A binder for this cold-shock protein from Massilia faces a mixed chemical problem. The site runs across strands and loops where hydrophobic and aromatic side chains lie among acidic and basic ones, so an antibody must cover greasy patches without stranding polar groups. The structures and binding outcomes here all come from computation, not measurement.

Target: MSAKKAILSRITPDGLGYLVDKRSHEIFHFTFDKIPNYRGESTEQLGLVKGDDVSYESDDDGQVTKVIIPIRSSKKMFAW

Starting antibody Fv: VH: QVQLVQSGAEVKKPGSSVKVSCKASGYTFTNYYINWVRQAPGQGLEWMGRVYPKDGGTDYAEKFKKRVTITADKSTSTAYMELSSLRSEDTAVYYCARSTIAEFNFLYWGQGTLVTVSS VL: EIVLTQSPDFQSVTPKEKVTITCSANSAIYDVYWYQQKPDQSPKLWVHGSLLPGSGVPSRFSGSGSGTDFTLTINSLEAEDAATYYCHHGETVPPTFGGGTKVEIK

Structure prediction before any mutation:
């Protein structure tokens, strides 16, 4: 099982995330429960920013099963 | 390796119907939408609708809703678009295109099928 | 439904010059996709809005914009860039395309 690389492209007000695979350029969506140790944090609390590099895994049906987000220390928050 | 191969060009009379096929290969057919987009000569691109092969669910553009039927056959990995009550304005190249369930992002397209409607 | 208005409809541009194509939406959207189409070919996904060029797309192509106003820029036009370019929003049903911008070499 190998992690794939993507760009975080969009998050809806309802907490649905979108990512663009860096190799295929296809778009997939995920819910935040796919982030390891998710405890109900908001988009802002997770520090999610449009354009972030993320790693992700998918199952055999092509559904996103895991999303690893970057650790934040200095990035600005942007409106979605 | 992902391929979408469409059926050949058709010449039709006004009032008839056309059914264009789109055979998919190189991926799990049931995991992706097949969309239909047409382009009249010298004109832009126009989305017609889509089907999700896993459950056969469809979305249609309002303009075509009463005349278009989009289906998928899981056993042959083939999607179909049927347009009825053809008019000369329906002369166009018809494309199938794959998208994920997340967004309309058309990375893979069929080669196009020219449908000519003339008397 | 989101209406995308492209401008200009047509540009004839000297090689190595900058090309700017605009796409305006009638209501706010997250981003647009840009497709390149050459005669007798299927459209190709060319630029993922402001985020990524398409696979194999030269770095001279870039997208920018947010809200309702989006731009595709070719910073130094090459002969192979002559084509029609479409903006496209794909975030909601129905997805829609702009009317296209034909770019030619002067």

H: and L: mark the antibody's heavy and light chains, each numbered sequentially; residues without a prefix belong to the target. Each design is compared with the template, the best sequence so far. The first template has no reliably modelled pose.

## Design 1: Swapping threonine and leucine

What do H:Thr100Leu and H:Leu107Thr do in CDR-H3?

Result: The predicted effect is negative. Neither sequence docks convincingly, so contacts cannot explain the difference.

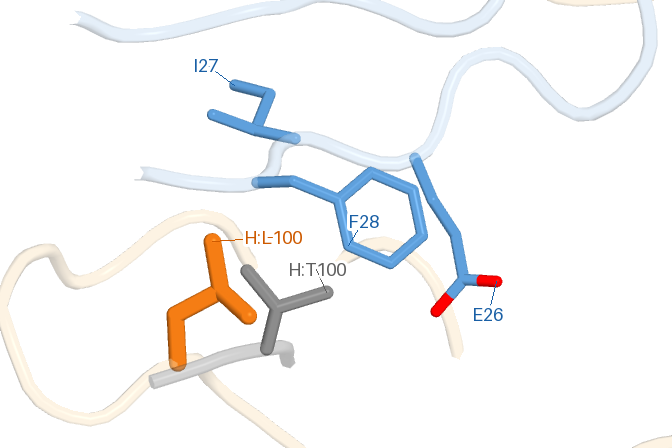
H:Thr100Leu near Glu26, Ile27 and Phe28, with the old side chain gray, the new one orange and the target blue. In every panel, a dashed line is a polar contact in that particular model; the text counts only contacts that most of the models share.

## Design 2: An asparagine out, an asparagine in

How does H:Asn105Leu in CDR-H3 fare with L:Tyr30Asn in CDR-L1?

Result: A large predicted gain makes this the template. A credible pose appears, with H:Leu105 against Ile27, a natural hydrophobic pairing. L:Asn30 hydrogen-bonds to the Ser9 backbone, rests against Arg10 and bonds to Lys50 through its own backbone. Either mutation, or both, could be responsible.

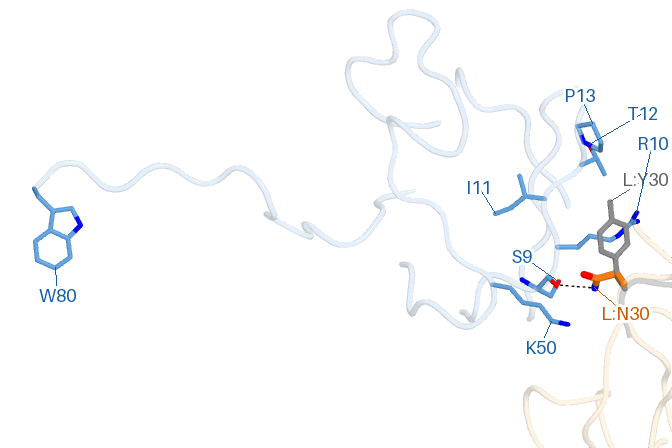
L:Tyr30Asn with Ser9, Arg10 and Lys50.

## Design 3: Tyrosines beside an acidic loop

What follows from H:Asn31Tyr in CDR-H1 and H:Lys54Tyr in CDR-H2?

Result: The design ranks far worse, with no dependable pose. In the template, H:Asn31 packs against Asp61 and hydrogen-bonds to its backbone, while H:Lys54 only grazes it. Bulky rings may suit this loop poorly.

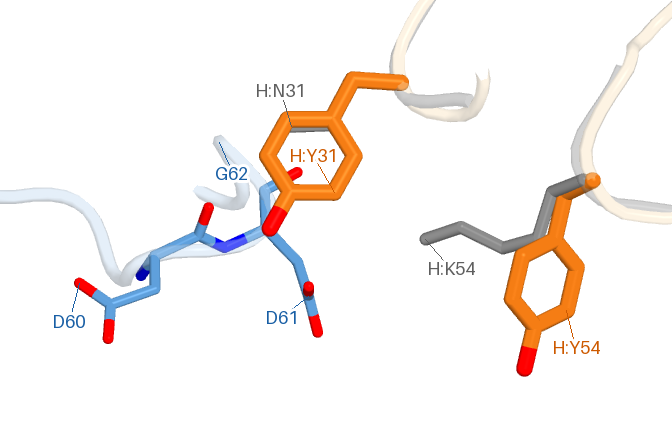
H:Asn31Tyr and H:Lys54Tyr overlaid on the template's pose, near Asp60, Asp61 and Gly62.

## Design 4: Lysine and glutamine

What about H:Leu105Lys with the framework mutation L:His48Gln?

Result: Binding is predicted to be greatly impaired, and docking becomes uncertain. Lysine puts a charge where leucine covers Ile27, and glutamine removes a ring that lies against His25. Both plausibly weaken packing.

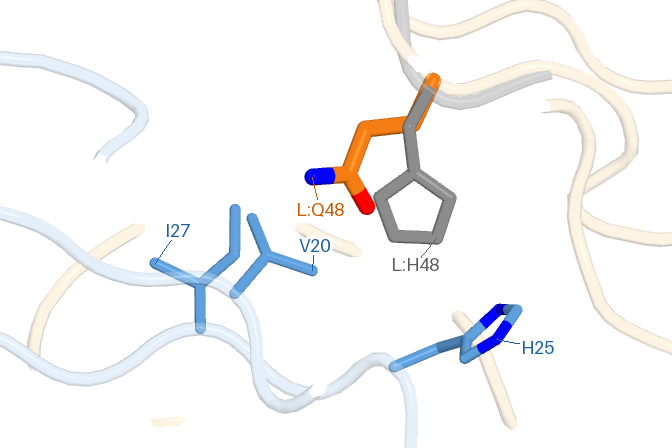
L:His48Gln overlaid on the template's pose, near Val20, His25 and Ile27.

## Design 5: Histidine and glycine

How do H:Tyr32His in CDR-H1 and L:Ser55Gly in CDR-L2 compare?

Result: They are far inferior by the score, leaving no reliable pose. The template's H:Tyr32 brushes Glu26, and L:Ser55 hydrogen-bonds to His25 through its backbone. Glycine could still make that bond, but might loosen the loop presenting it.

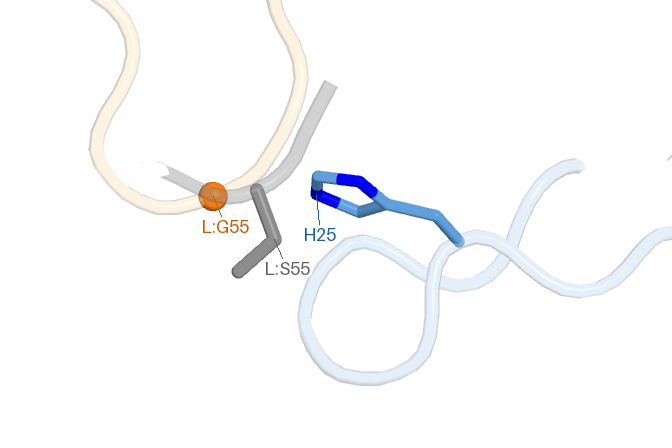
L:Ser55Gly beside His25.

## Design 6: The second CDR of each chain

What happens with H:Lys54Thr and L:Leu52Tyr?

Result: The predicted loss is large, and the pose is no longer trustworthy. H:Lys54 has only a glancing contact with Asp61 to lose, whereas L:Leu52 nestles against Ile7 and His25, where tyrosine may be too bulky.

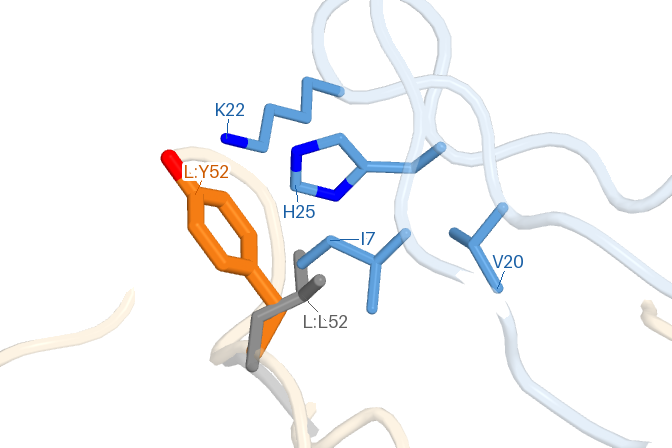
L:Leu52Tyr overlaid on the template's pose, near Ile7, Val20 and His25.

## Design 7: Lysine and serine

Where does H:Asn31Lys with H:Leu105Ser lead?

Result: It ranks much worse, without a settled pose. Lysine might seem to suit Asp61, but the asparagine it replaces bonds to backbone, a matter of geometry more than charge. Serine also gives up leucine's hydrophobic cover of Ile27.

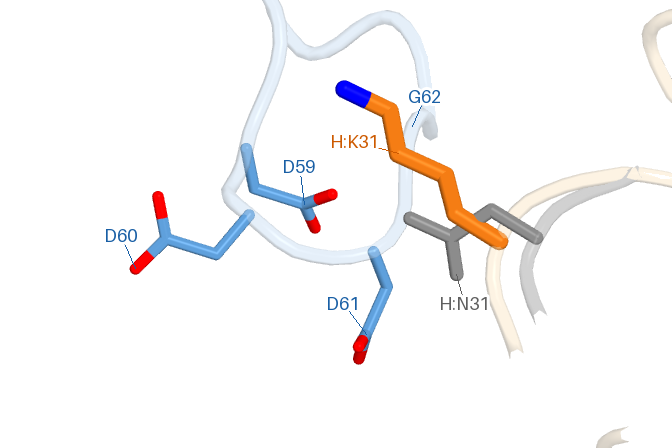
H:Asn31Lys near Asp59, Asp60, Asp61 and Gly62.

## Design 8: Arginine and leucine

What comes of H:Ile101Arg in CDR-H3 and L:Pro53Leu in CDR-L2?

Result: The predicted effect is positive, and this becomes the template. Isoleucine's packing against His29 gives way to arginine's light contact with His29 and Gln63. L:Leu53 skims His25, as proline does. Packing is lost between L:His48 and His25, and between L:Leu52 and Ile7. These contacts do not explain the gain, though a positive charge near the acidic loop may help.

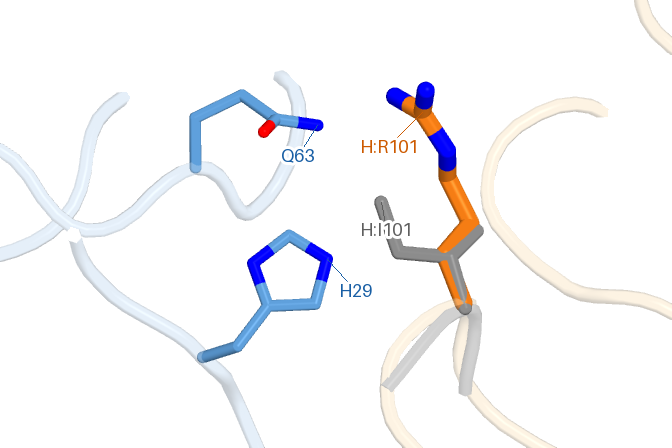
H:Ile101Arg with His29 and Gln63.

## Design 9: Moving an arginine

What is the effect of H:Lys54Arg together with H:Arg98Gln in CDR-H3?

Result: It is strongly negative in the prediction, and no clear pose remains. Position H:54, marginally touching Asp61 in the template, keeps its charge. The likelier cause is that neutral glutamine cannot replace the salt bridge from H:Arg98 to Glu26.

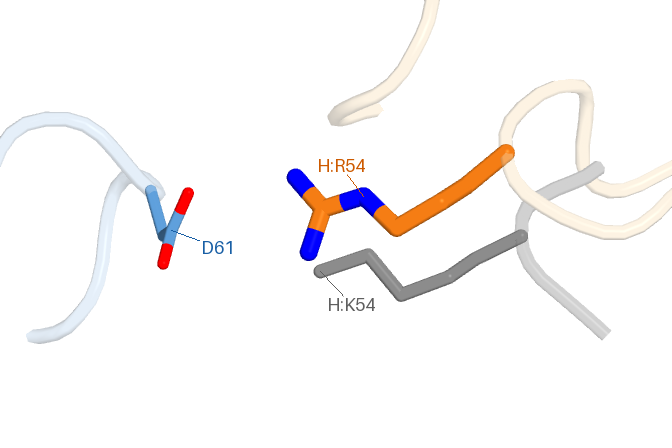
H:Lys54Arg beside Asp61.

## Design 10: Aliphatic substitutions

How do H:Tyr32Leu and L:Leu52Ile fare?

Result: The pair is much inferior by the score and does not dock reliably. The template's H:Tyr32 just reaches Glu26, while L:Leu52 now lies against Val20 and His25. Isoleucine is similarly greasy but branches nearer the backbone, so shape may matter.

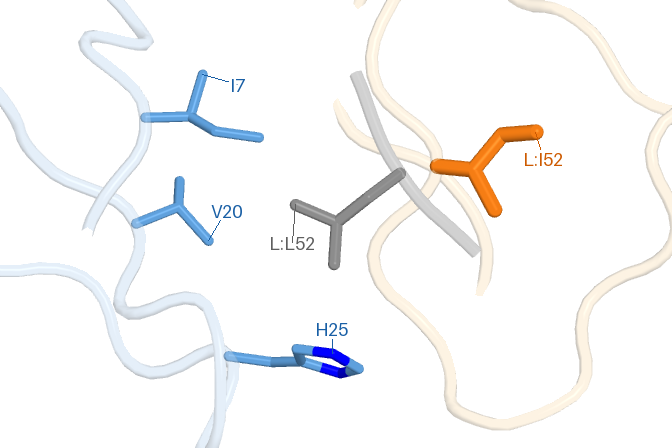
L:Leu52Ile near Ile7, Val20 and His25.

## Design 11: Alanine and a charge reversal

What do H:Asn31Ala and the CDR-H3 mutation H:Glu103Arg bring?

Result: A large predicted loss, with the pose in doubt. H:Glu103 forms a salt bridge with Arg10 and packs against Tyr18 and Ile27; arginine there would probably repel Arg10. Alanine also lacks the amide with which H:Asn31 now bonds to the Asp60 backbone.

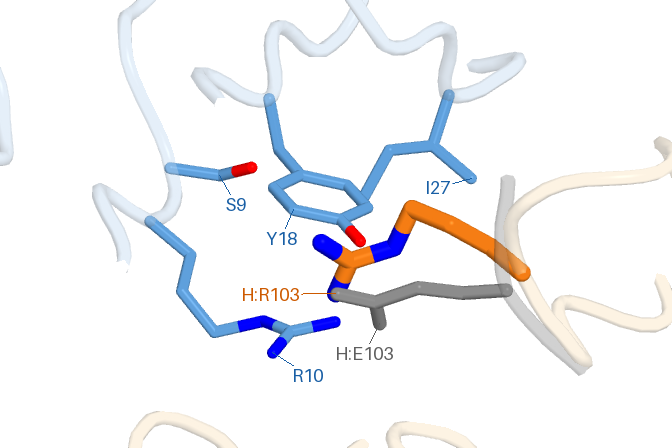
H:Glu103Arg overlaid on the template's pose, near Ser9, Arg10, Tyr18 and Ile27.

## Design 12: A pair of serines

What about H:Pro53Ser in CDR-H2 with H:Thr100Ser?

Result: This design ranks better and becomes the template. Neither residue at H:53 touches the target steadily. H:Ser100 keeps threonine's contact with Glu26 and hydrogen bond to the Ile27 backbone, but not its packing against Phe28.

Elsewhere, H:Arg101 gains hydrogen bonds to the backbone of Asp61 and Gly62, and H:Tyr32 settles against Glu26, while L:His48 loses contact with Val20 and the His25 backbone. The serines may let the heavy-chain loops reseat.

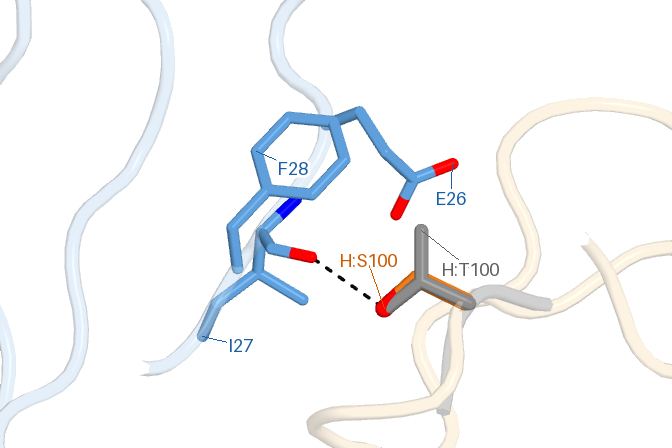
H:Thr100Ser with Glu26, Ile27 and Phe28.

## Design 13: Longer side chains

What changes with H:Leu107Met and, in CDR-L1, L:Asp31Glu?

Result: The pair is predicted to impair binding greatly. Methionine keeps leucine's contact with His25 but loses Glu26, as does H:Ser100. L:Glu31 retains the Lys50 salt bridge and adds packing there; L:Asn30 gains a hydrogen bond to Lys50, and L:Tyr33 meets Ile27. Weaker packing around Glu26 may outweigh these additions.

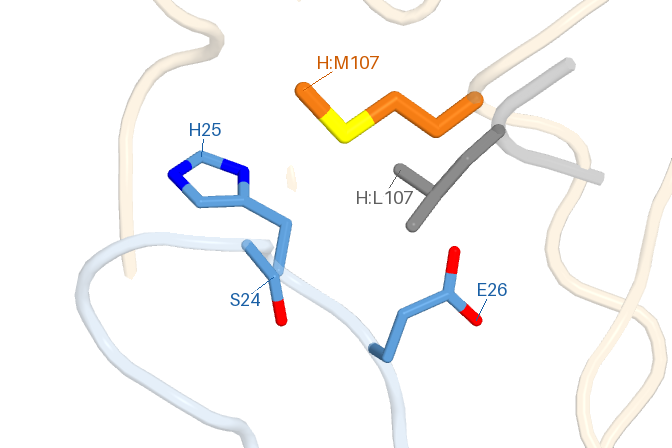
H:Leu107Met near Ser24, His25 and Glu26.

## Design 14: Both ends of CDR-H3

How does H:Arg98Leu combine with H:Leu107Ile?

Result: The design ranks far worse and lacks a credible pose. Leucine cannot form the salt bridge to Glu26, and isoleucine reshapes a side chain that fits against His25 and Glu26.

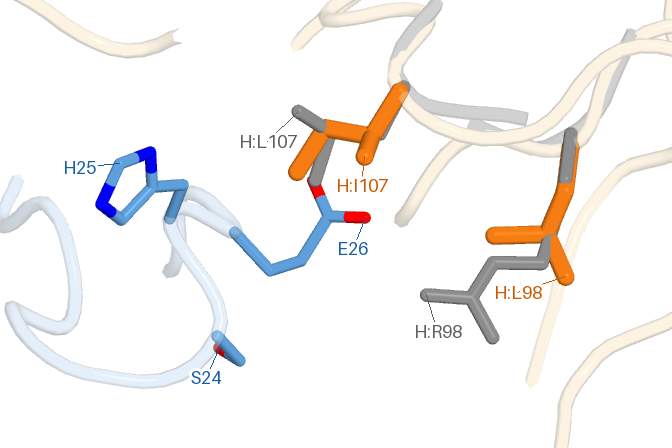
H:Leu107Ile and H:Arg98Leu overlaid on the template's pose, near Ser24, His25 and Glu26.

## Design 15: Isoleucine and proline

What follows from H:Leu105Ile and L:Leu52Pro?

Result: The predicted effect is sharply negative, and docking turns unreliable. The template's leucines pack against Glu26 and Ile27 (H:105) and His25 (L:52). Isoleucine changes the branching and proline constrains the backbone, so either could spoil the fit.

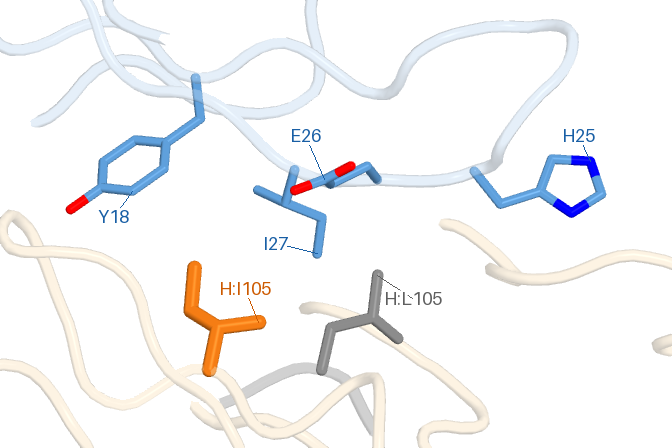
H:Leu105Ile near Tyr18, His25, Glu26 and Ile27.

## Design 16: Neighbors in CDR-L1

What does L:Ile29Leu do alongside the reversion L:Asn30Tyr?

Result: The design is inferior by the score. Position L:29 makes no steady target contact either way. Tyrosine packs against Arg10 and Thr12 but forfeits the hydrogen bonds to Ser9 and Lys50, which probably matter more. L:Glu91 trades packing on Arg10 for a salt bridge, and H:Glu103 leaves Tyr18.

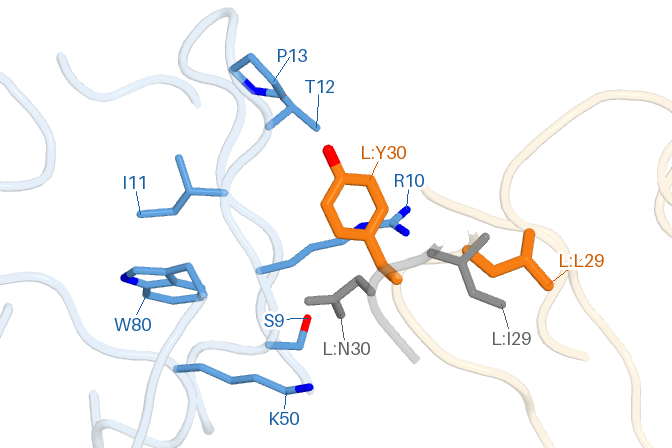
L:Asn30Tyr and L:Ile29Leu with Ser9, Arg10, Thr12 and Lys50.

## Design 17: Aspartate and methionine

How do H:Ser100Asp and L:Leu52Met compare with the template?

Result: They bring a predicted loss. Aspartate keeps the bond to the Ile27 backbone but shifts its packing from Glu26 to Ile27, perhaps through charge repulsion. Methionine adds Val20 to the His25 contact. H:Tyr32 gains a hydrogen bond to Glu26 and L:Tyr33 meets Ile27, but H:Asn31 and H:Arg101 lose their bonds to the Asp60 and Gly62 backbones, respectively.

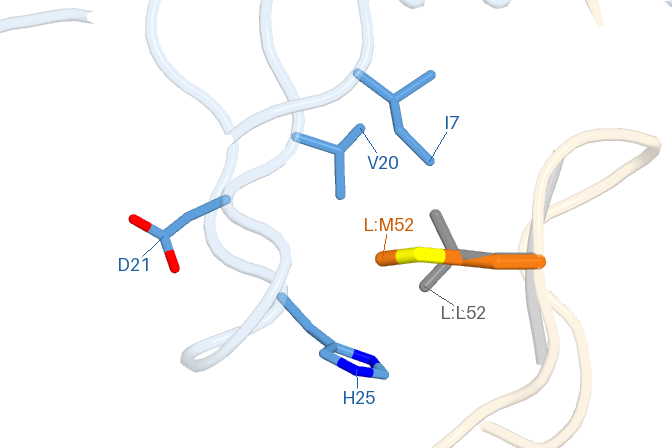
L:Leu52Met near Ile7, Val20 and His25.

## What this target wants

Design 12 is the best overall, ranking far better than the start, with a confidently modelled interface. It carries H:Pro53Ser, H:Thr100Ser, H:Ile101Arg, H:Asn105Leu, L:Tyr30Asn and L:Pro53Leu.

Final sequence: VH: QVQLVQSGAEVKKPGSSVKVSCKASGYTFTNYYINWVRQAPGQGLEWMGRVYSKDGGTDYAEKFKKRVTITADKSTSTAYMELSSLRSEDTAVYYCARSSRAEFLFLYWGQGTLVTVSS VL: EIVLTQSPDFQSVTPKEKVTITCSANSAINDVYWYQQKPDQSPKLWVHGSLLLGSGVPSRFSGSGSGTDFTLTINSLEAEDAATYYCHHGETVPPTFGGGTKVEIK

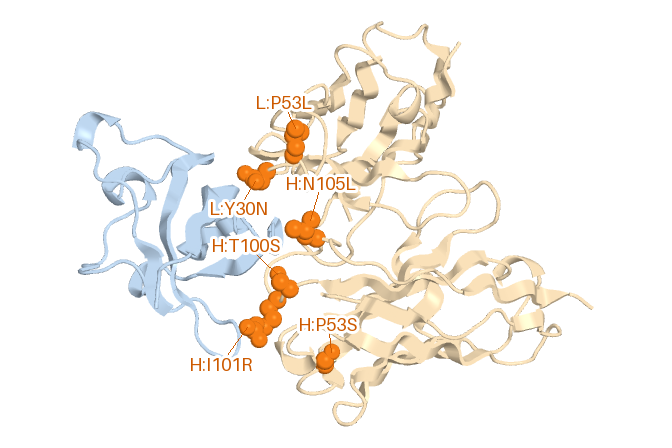
The final complex, with the target pale blue, the binder pale orange and side chains that differ from the start as orange spheres.

Mutations came in pairs, so individual preferences are inferences. The predictions favor close packing along the strand from His25 to His29: leucines at H:105, H:107 and L:52, tyrosine at H:32, histidine at L:48, and little H:Ala102 against Tyr18, Ile27, Phe28 and His29. L:Leu51 covers Ile7, Ser9 and Lys50.

They also favor complementary charges, with H:Arg98 facing Glu26, H:Glu103 facing Arg10 and L:Asp31 facing Lys50. Polar side chains hold the target's backbone: L:Asn30 at Ser9, H:Ser100 at Ile27, and H:Asn31 and H:Arg101 along the loop from Asp60 to Gly62.

The predictions argue against removing or reversing the salt-bridging charges, placing bulky rings at L:30, H:31 or L:52, or putting an acid beside Glu26. Even isoleucine or methionine in place of the leucines at H:105, H:107 and L:52 appears only in designs that rank worse, suggesting that shape matters here as well as hydrophobicity.